A tryptophan on one helix, with a proline next to it, marks this site on a bacterial methyltransferase. A second helix and neighbouring loops complete the surface, and the binder is a nanobody. Every structure and binding effect here is inferred by computation, not observed in an experiment.

Target sequence: MRKYSGTSGQGLIISSPAALKYLRPELSEVEIVDVLSDLKHRIFPRPFERLNPLRGRDGLVGVEIGVCGGEHALSLHRILTPARLYCIDPYSLYGEYDEGKNHYGVDQAPLHVAEISARELLADYAGQTVWIRKTSADAAKDINEPLDFVYVDGNHAEQFVREDIRNYWPLVKRGGVLGGHDFYNGFQSEHDGVIAAAMSFAIENKLSLKVELPDWWIVKP

Starting nanobody: EVQLVESGGGLVQPGGSLRLSCAASGFTFSAWGMAWFRQAPGKEREGVSGILTGTGITYYADSVKGRFTISSDNAKNTVYLQMNSLRPEDTAVYYCARLDVFRPSGVRPEDADYWGKGTLVTVSS

Predicted complex (target, then binder):
Amino acid sequence: MRKYSGTSGQGLIISSPAALKYLRPELSEVEIVDVLSDLKHRIFPRPFERLNPLRGRDGLVGVEIGVCGGEHALSLHRILTPARLYCIDPYSLYGEYDEGKNHYGVDQAPLHVAEISARELLADYAGQTVWIRKTSADAAKDINEPLDFVYVDGNHAEQFVREDIRNYWPLVKRGGVLGGHDFYNGFQSEHDGVIAAAMSFAIENKLSLKVELPDWWIVKP
Amino acid sequence: EVQLVESGGGLVQPGGSLRLSCAASGFTFSAWGMAWFRQAPGKEREGVSGILTGTGITYYADSVKGRFTISSDNAKNTVYLQMNSLRPEDTAVYYCARLDVFRPSGVRPEDADYWGKGTLVTVSS
Repeated sequence: MRKYSGTSGQGLIISSPAALKYLRPELSEVEIVDVLSDLKHRIFPRPFERLNPLRGRDGLVGVEIGVCGGEHALSLHRILTPARLYCIDPYSLYGEYDEGKNHYGVDQAPLHVAEISARELLADYAGQTVWIRKTSADAAKDINEPLDFVYVDGNHAEQFVREDIRNYWPLVKRGGVLGGHDFYNGFQSEHDGVIAAAMSFAIENKLSLKVELPDWWIVKP
Repeated sequence: EVQLVESGGGLVQPGGSLRLSCAASGFTFSAWGMAWFRQAPGKEREGVSGILTGTGITYYADSVKGRFTISSDNAKNTVYLQMNSLRPEDTAVYYCARLDVFRPSGVRPEDADYWGKGTLVTVSS
């Protein structure tokens, strides 16, 4: 868990366990992790795009796996200004959710609302957005060009994060960035699959894993 | 620590077949593209075929399409090139390479970061 403090007199975003424990002393250690995790999901730009070494370059091609309501895809468009962003989400419960995937945790009706919201939210970037309404595994077959960045935010279960890394890493250019969300142990400790997948990949391949909670990323050497 | 070891080269008559193998180690095999290149005497190294070992997406140069088949056995960390209907112009040293970026439209030597030592294939009438 990385300590975070905002600036005085501006919107304070509490990302420090110590600060949260001070403000909410009744919370257990596990509850503190969960609260901080929830707070960070809605903070944009996320560390991935905010700290991205590709920032300011023209012609970037990117991928987001797991788009949901489109809020992070909008942040990627605003901060990295890609020429093309592949937005990959099947908007379906049964393809990813029932096999230990925890993509949205909702029924199909809310997913339809999320999809409509995403398309409306990204309307100003329609010329730079490519929608692939498939699982991330199937969508990888539709990408016919090298990628500058990939953001993994689909199913957080270890096997699916490993699959996303496996399928998209080889498409990432030298100097490109593969990363994702949810790099933390949740309230339910069995949901540490993102950490396991990202860390084991980096270790096995002797890559430098960077972390700024709740995000993680690897720059391809 | 990344190692790529080719085998299976040799002398064969026109119309014959060979299967090349490339045993890989030192990296997560299923997360990288792999490719076969070849270099004939006096010519530049050229891409023959490539594969994304994790998804099975493949590329073939026009000159070998329909005759050569690339495949992988991820349990053995091995890439194969099945070469059928061989011609004298297929004579070359064949190199296995790991691609640091896979381009679905083609494999290029500048996209490879690790190379095997090569295995000679001679097709002689």

Numbering runs sequentially along each chain rather than following an antibody scheme. Each variant carries one new mutation in the nanobody and is compared with the incumbent, the best design so far, which at first is the starting sequence.

What's the likely effect of R103F?

Prediction: Likely a large loss in binding. Arg103, in the binder's CDR3, rests against the target's Pro146. With phenylalanine there, no reliable binding pose emerges. A rigid ring may be a poor substitute for a flexible, charged chain beside this loop. The starting design stays.

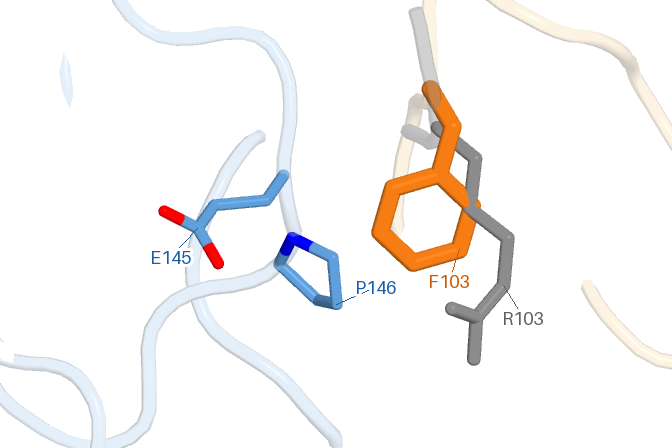
R103F near the target's Glu145 and Pro146, with the old side chain gray, the new one orange and target residues blue. In every panel, a dashed line is a polar contact in that particular model; the text follows the consensus of the predictions, so the two can differ.

Is G33N an upgrade?

Prediction: No, a steep downgrade. Gly33 in the binder's CDR1 only grazes the target's Pro170, and the asparagine variant cannot be placed with confidence. The position may lack room for this side chain, or may need glycine's backbone freedom. Gly33 is kept.

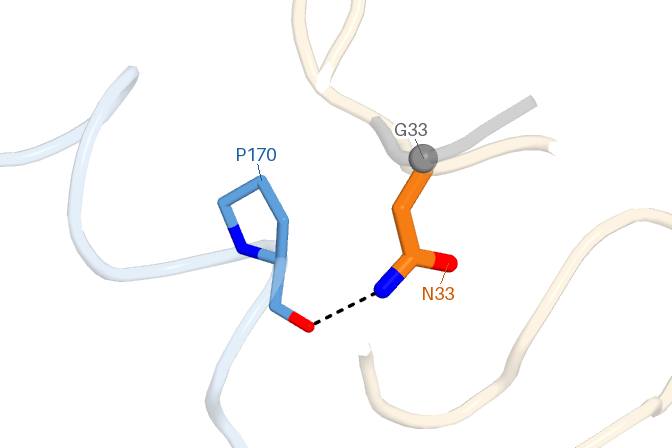
G33N beside the target's Pro170.

Say what V101T does to the interaction with the target.

Prediction: It tightens the interaction. Val101 in CDR3 lies against the target's Pro146, Val172 and Lys173. Threonine gives up Val172 but hydrogen-bonds to the backbone of the target's Arg174, and the binder's Glu110 gains a backbone hydrogen bond with that arginine too. A hydroxyl on a valine-sized side chain seems to suit this loop's polar backbone. This variant becomes the incumbent.

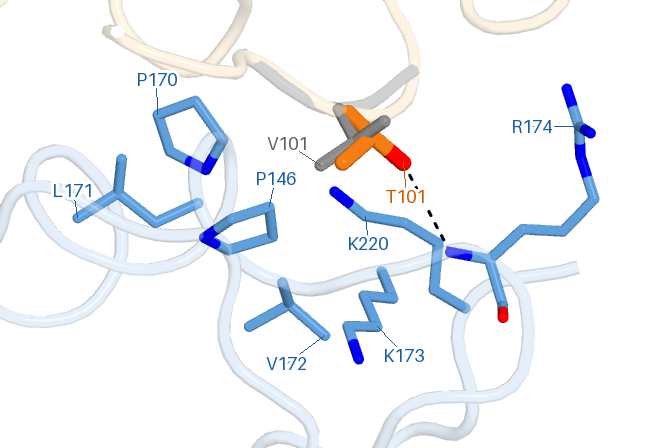
V101T among the target's Pro146, Val172, Lys173 and Arg174.

Does F102S favour binding or disfavour it?

Prediction: Disfavours it. Phe102 in CDR3 makes a backbone-to-backbone hydrogen bond with the target's Pro170. Serine keeps that bond and adds another to the same backbone, but the binder's Leu52 loses its contact with the proline. The ring may support nearby packing that is worth more than the extra bond. Phe102 stays.

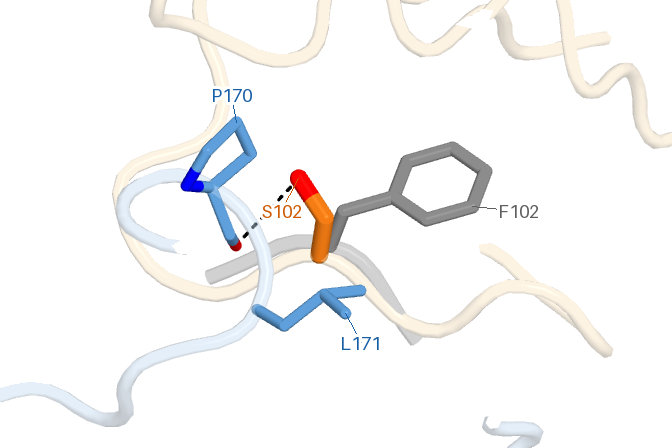
F102S with the target's Pro170 and Leu171.

Claim: the D100E variant is a better binder than the incumbent. Agree or disagree?

Prediction: Disagree; it binds far worse. Asp100 in CDR3 forms a salt bridge with the target's Arg174 and a backbone hydrogen bond with Lys220. Glutamate retains both and also leans against the arginine. However, the binder's Thr101 switches its hydrogen bond to the target's Val172, Glu110 loses its bond to Arg174, and Ser30 leaves the target's Arg166. The charge is unchanged, so the extra length probably unsettles the network. Aspartate remains.

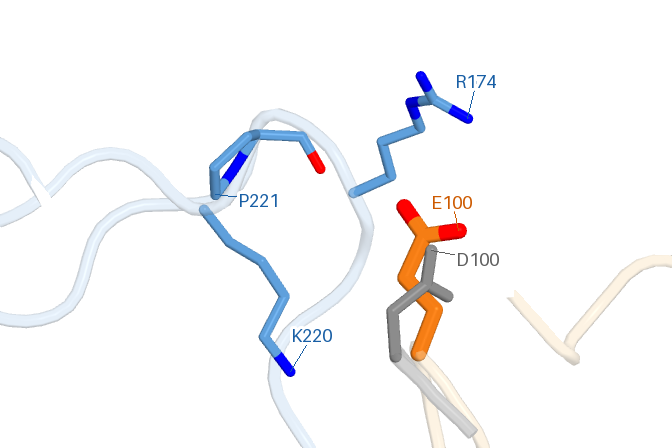
D100E near the target's Arg174, Lys220 and Pro221.

Does L52I leave the binder's affinity intact?

Prediction: No, affinity actually increases. Leu52 in CDR2 touches the target's Pro170, while isoleucine reaches Leu171 as well. The binder's Phe102 now nestles against Pro170 and its Pro104 against Leu171, although Thr101 slips off the target's Pro146. Branching closer to the backbone apparently fits this hydrophobic patch better. L52I joins V101T in the incumbent.

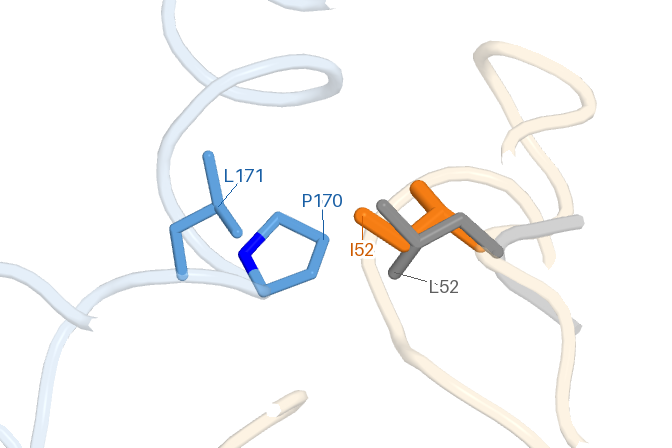
L52I against the target's Pro170 and Leu171.

What's the likely effect of A31F?

Prediction: Likely a gain in binding. Ala31 in CDR1 meets the target's Arg166 and Phe201; phenylalanine keeps both and extends to Arg162 and Ile165. The ring plausibly covers nonpolar surface between the two helices, including the arginines' hydrocarbon stems, outweighing the hydrogen bond lost between the binder's Thr28 and the target's Asn205. A31F is carried forward.

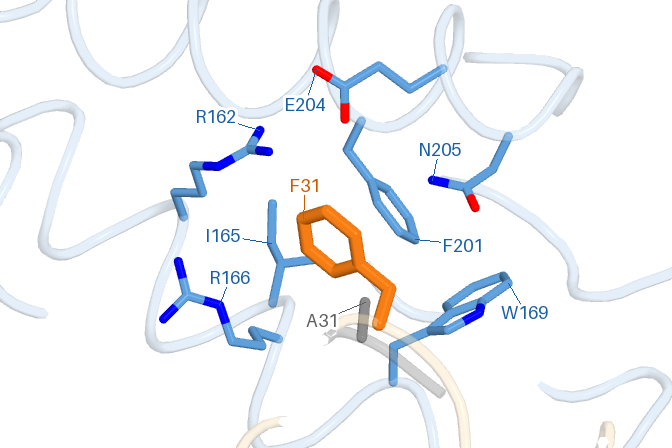
A31F among the target's Arg162, Ile165, Arg166 and Phe201.

Is F102L an upgrade?

Prediction: No, a major downgrade. The binder's Phe102 now both hydrogen-bonds to the target's Pro170 and presses against it. With leucine, no dependable pose is found. Since serine also falls short, the flat aromatic shape seems to matter more than hydrophobicity alone. The incumbent stands.

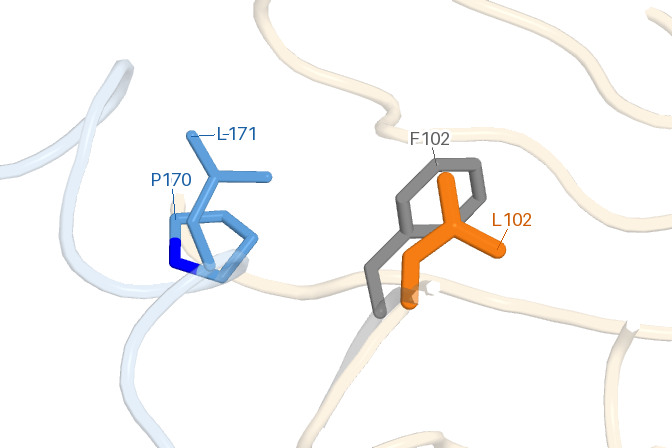
F102L beside the target's Pro170 and Leu171.

Say what I57Q does to the interaction with the target.

Prediction: Nothing notable; the interaction holds. Ile57 in CDR2 sits against the target's Ala140 and Lys141, whereas glutamine merely brushes Ala140 and Ile143. Losing that packing costs little, which suggests it is peripheral. With nothing gained, Ile57 stays.

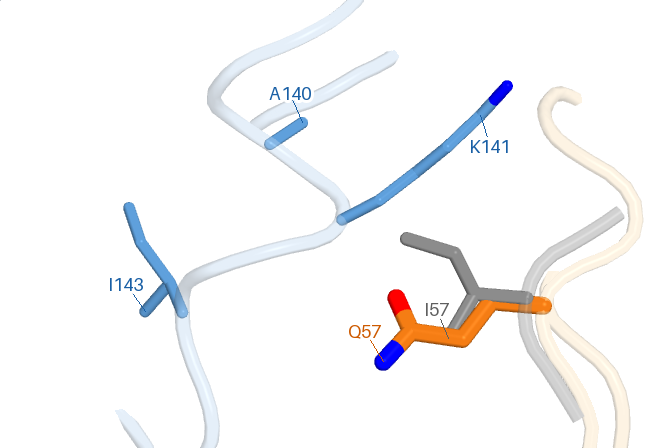
I57Q near the target's Ala140, Lys141 and Ile143.

Does P104L favour binding or disfavour it?

Prediction: Strongly disfavours it. Pro104 in CDR3 contacts the target's Asn144, Glu145 and Leu171, and leucine keeps only Asn144. The binder's Ile52 also loses the target's Leu171, and Ile57 loses Ala140. Proline's compact, rigid ring probably holds CDR3 in a shape that lets CDR2 settle too. The mutation is dropped.

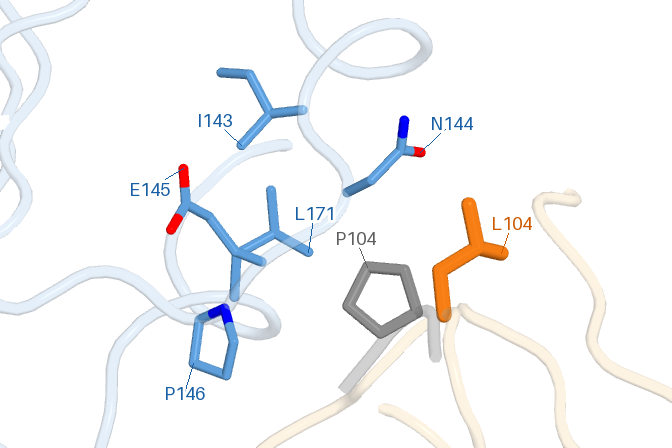
P104L with the target's Asn144, Glu145 and Leu171.

Claim: the F31G variant is a better binder than the incumbent. Agree or disagree?

Prediction: Disagree; it binds much worse. Glycine removes the ring that spans the target's Arg162, Ile165, Arg166 and Phe201, and no convincing pose remains. Alanine does support a pose here, so losing the last side-chain carbon, or loosening CDR1, may add to the damage. Phe31 is retained.

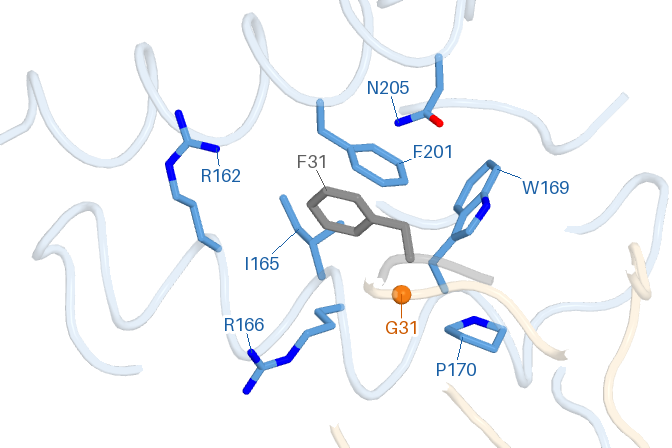
F31G facing the target's Arg162, Ile165, Arg166 and Phe201.

Does W32H leave the binder's affinity intact?

Prediction: No, affinity drops. Trp32 in CDR1 lies against the target's Trp169 and hydrogen-bonds to Asn205. Histidine only skims Pro170 and Asn205, and a new bond from the binder's Thr101 to the backbone of the target's Val172 does not compensate. The smaller ring seems unable to do both jobs. Trp32 stays.

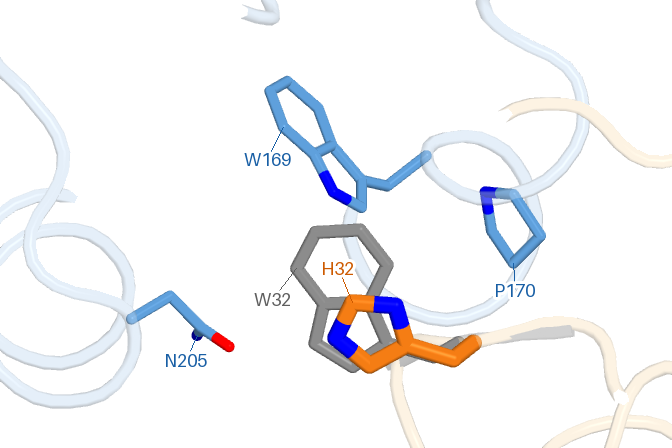
W32H near the target's Trp169, Pro170 and Asn205.

What's the likely effect of G54L?

Prediction: Likely a severe loss in binding. Gly54 in CDR2 makes only glancing contact with the target's Arg166, and the leucine variant has no trustworthy pose. A bulky, nonpolar side chain may crowd this polar face of the helix. The incumbent is unchanged.

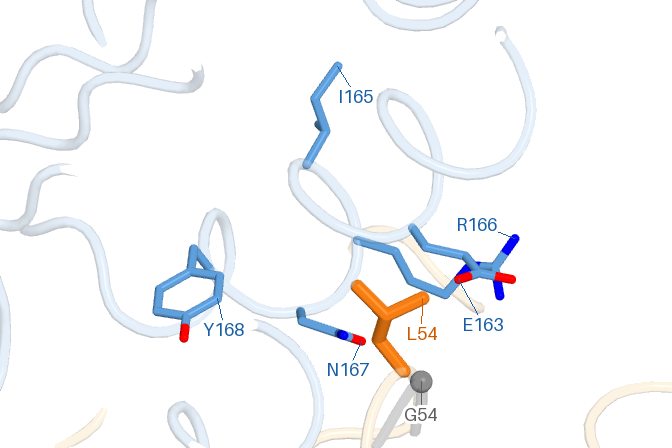
G54L laid onto the incumbent's pose, beside the target's Arg166 and Asn167.

Is G54S an upgrade?

Prediction: No, more of a sidegrade. Where glycine scarcely reaches the target, serine rests on Arg166 and hydrogen-bonds to its backbone and to Asn167. The binder's Ser30 also gains a bond to Arg166. A small polar group appears to fit, though the contacts do not explain why the added bonds bring no gain. Gly54 remains.

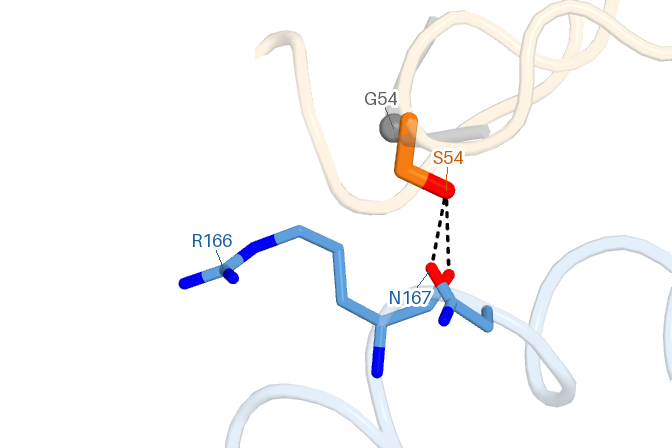
G54S with the target's Arg166 and Asn167.

The best design overall is A31F/L52I/V101T, predicted to bind far better than the starting nanobody, with a confidently modelled interface.

Final sequence: EVQLVESGGGLVQPGGSLRLSCAASGFTFSFWGMAWFRQAPGKEREGVSGIITGTGITYYADSVKGRFTISSDNAKNTVYLQMNSLRPEDTAVYYCARLDTFRPSGVRPEDADYWGKGTLVTVSS

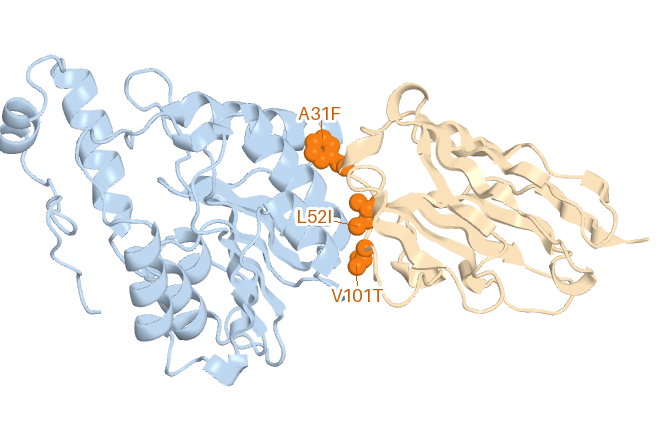
The final complex, with the target pale blue, the binder pale orange and the side chains that differ from the start as orange spheres.

For this target, the predictions favour aromatic rings in CDR1: Phe31 across the target's Ile165, Phe201 and nearby arginines, and Trp32 against its Trp169 and Asn205. The target's Pro170 and Leu171 call for closely fitted nonpolar shapes, supplied by the binder's Ile52, Phe102 and Pro104. Around the target's Arg174, short polar side chains do best: Asp100 for the salt bridge and Thr101 for a backbone hydrogen bond. The binder's Arg103 is worth keeping beside the target's Pro146.

The same predictions argue against shrinking the binder's aromatics, lengthening Asp100, or introducing phenylalanine at 103, leucine at 104 or asparagine at 33. Binder position 54 accepts glycine or serine but not leucine, and position 57 tolerates glutamine. Extra hydrogen bonds alone do not guarantee a computed gain, particularly when neighbouring contacts are lost.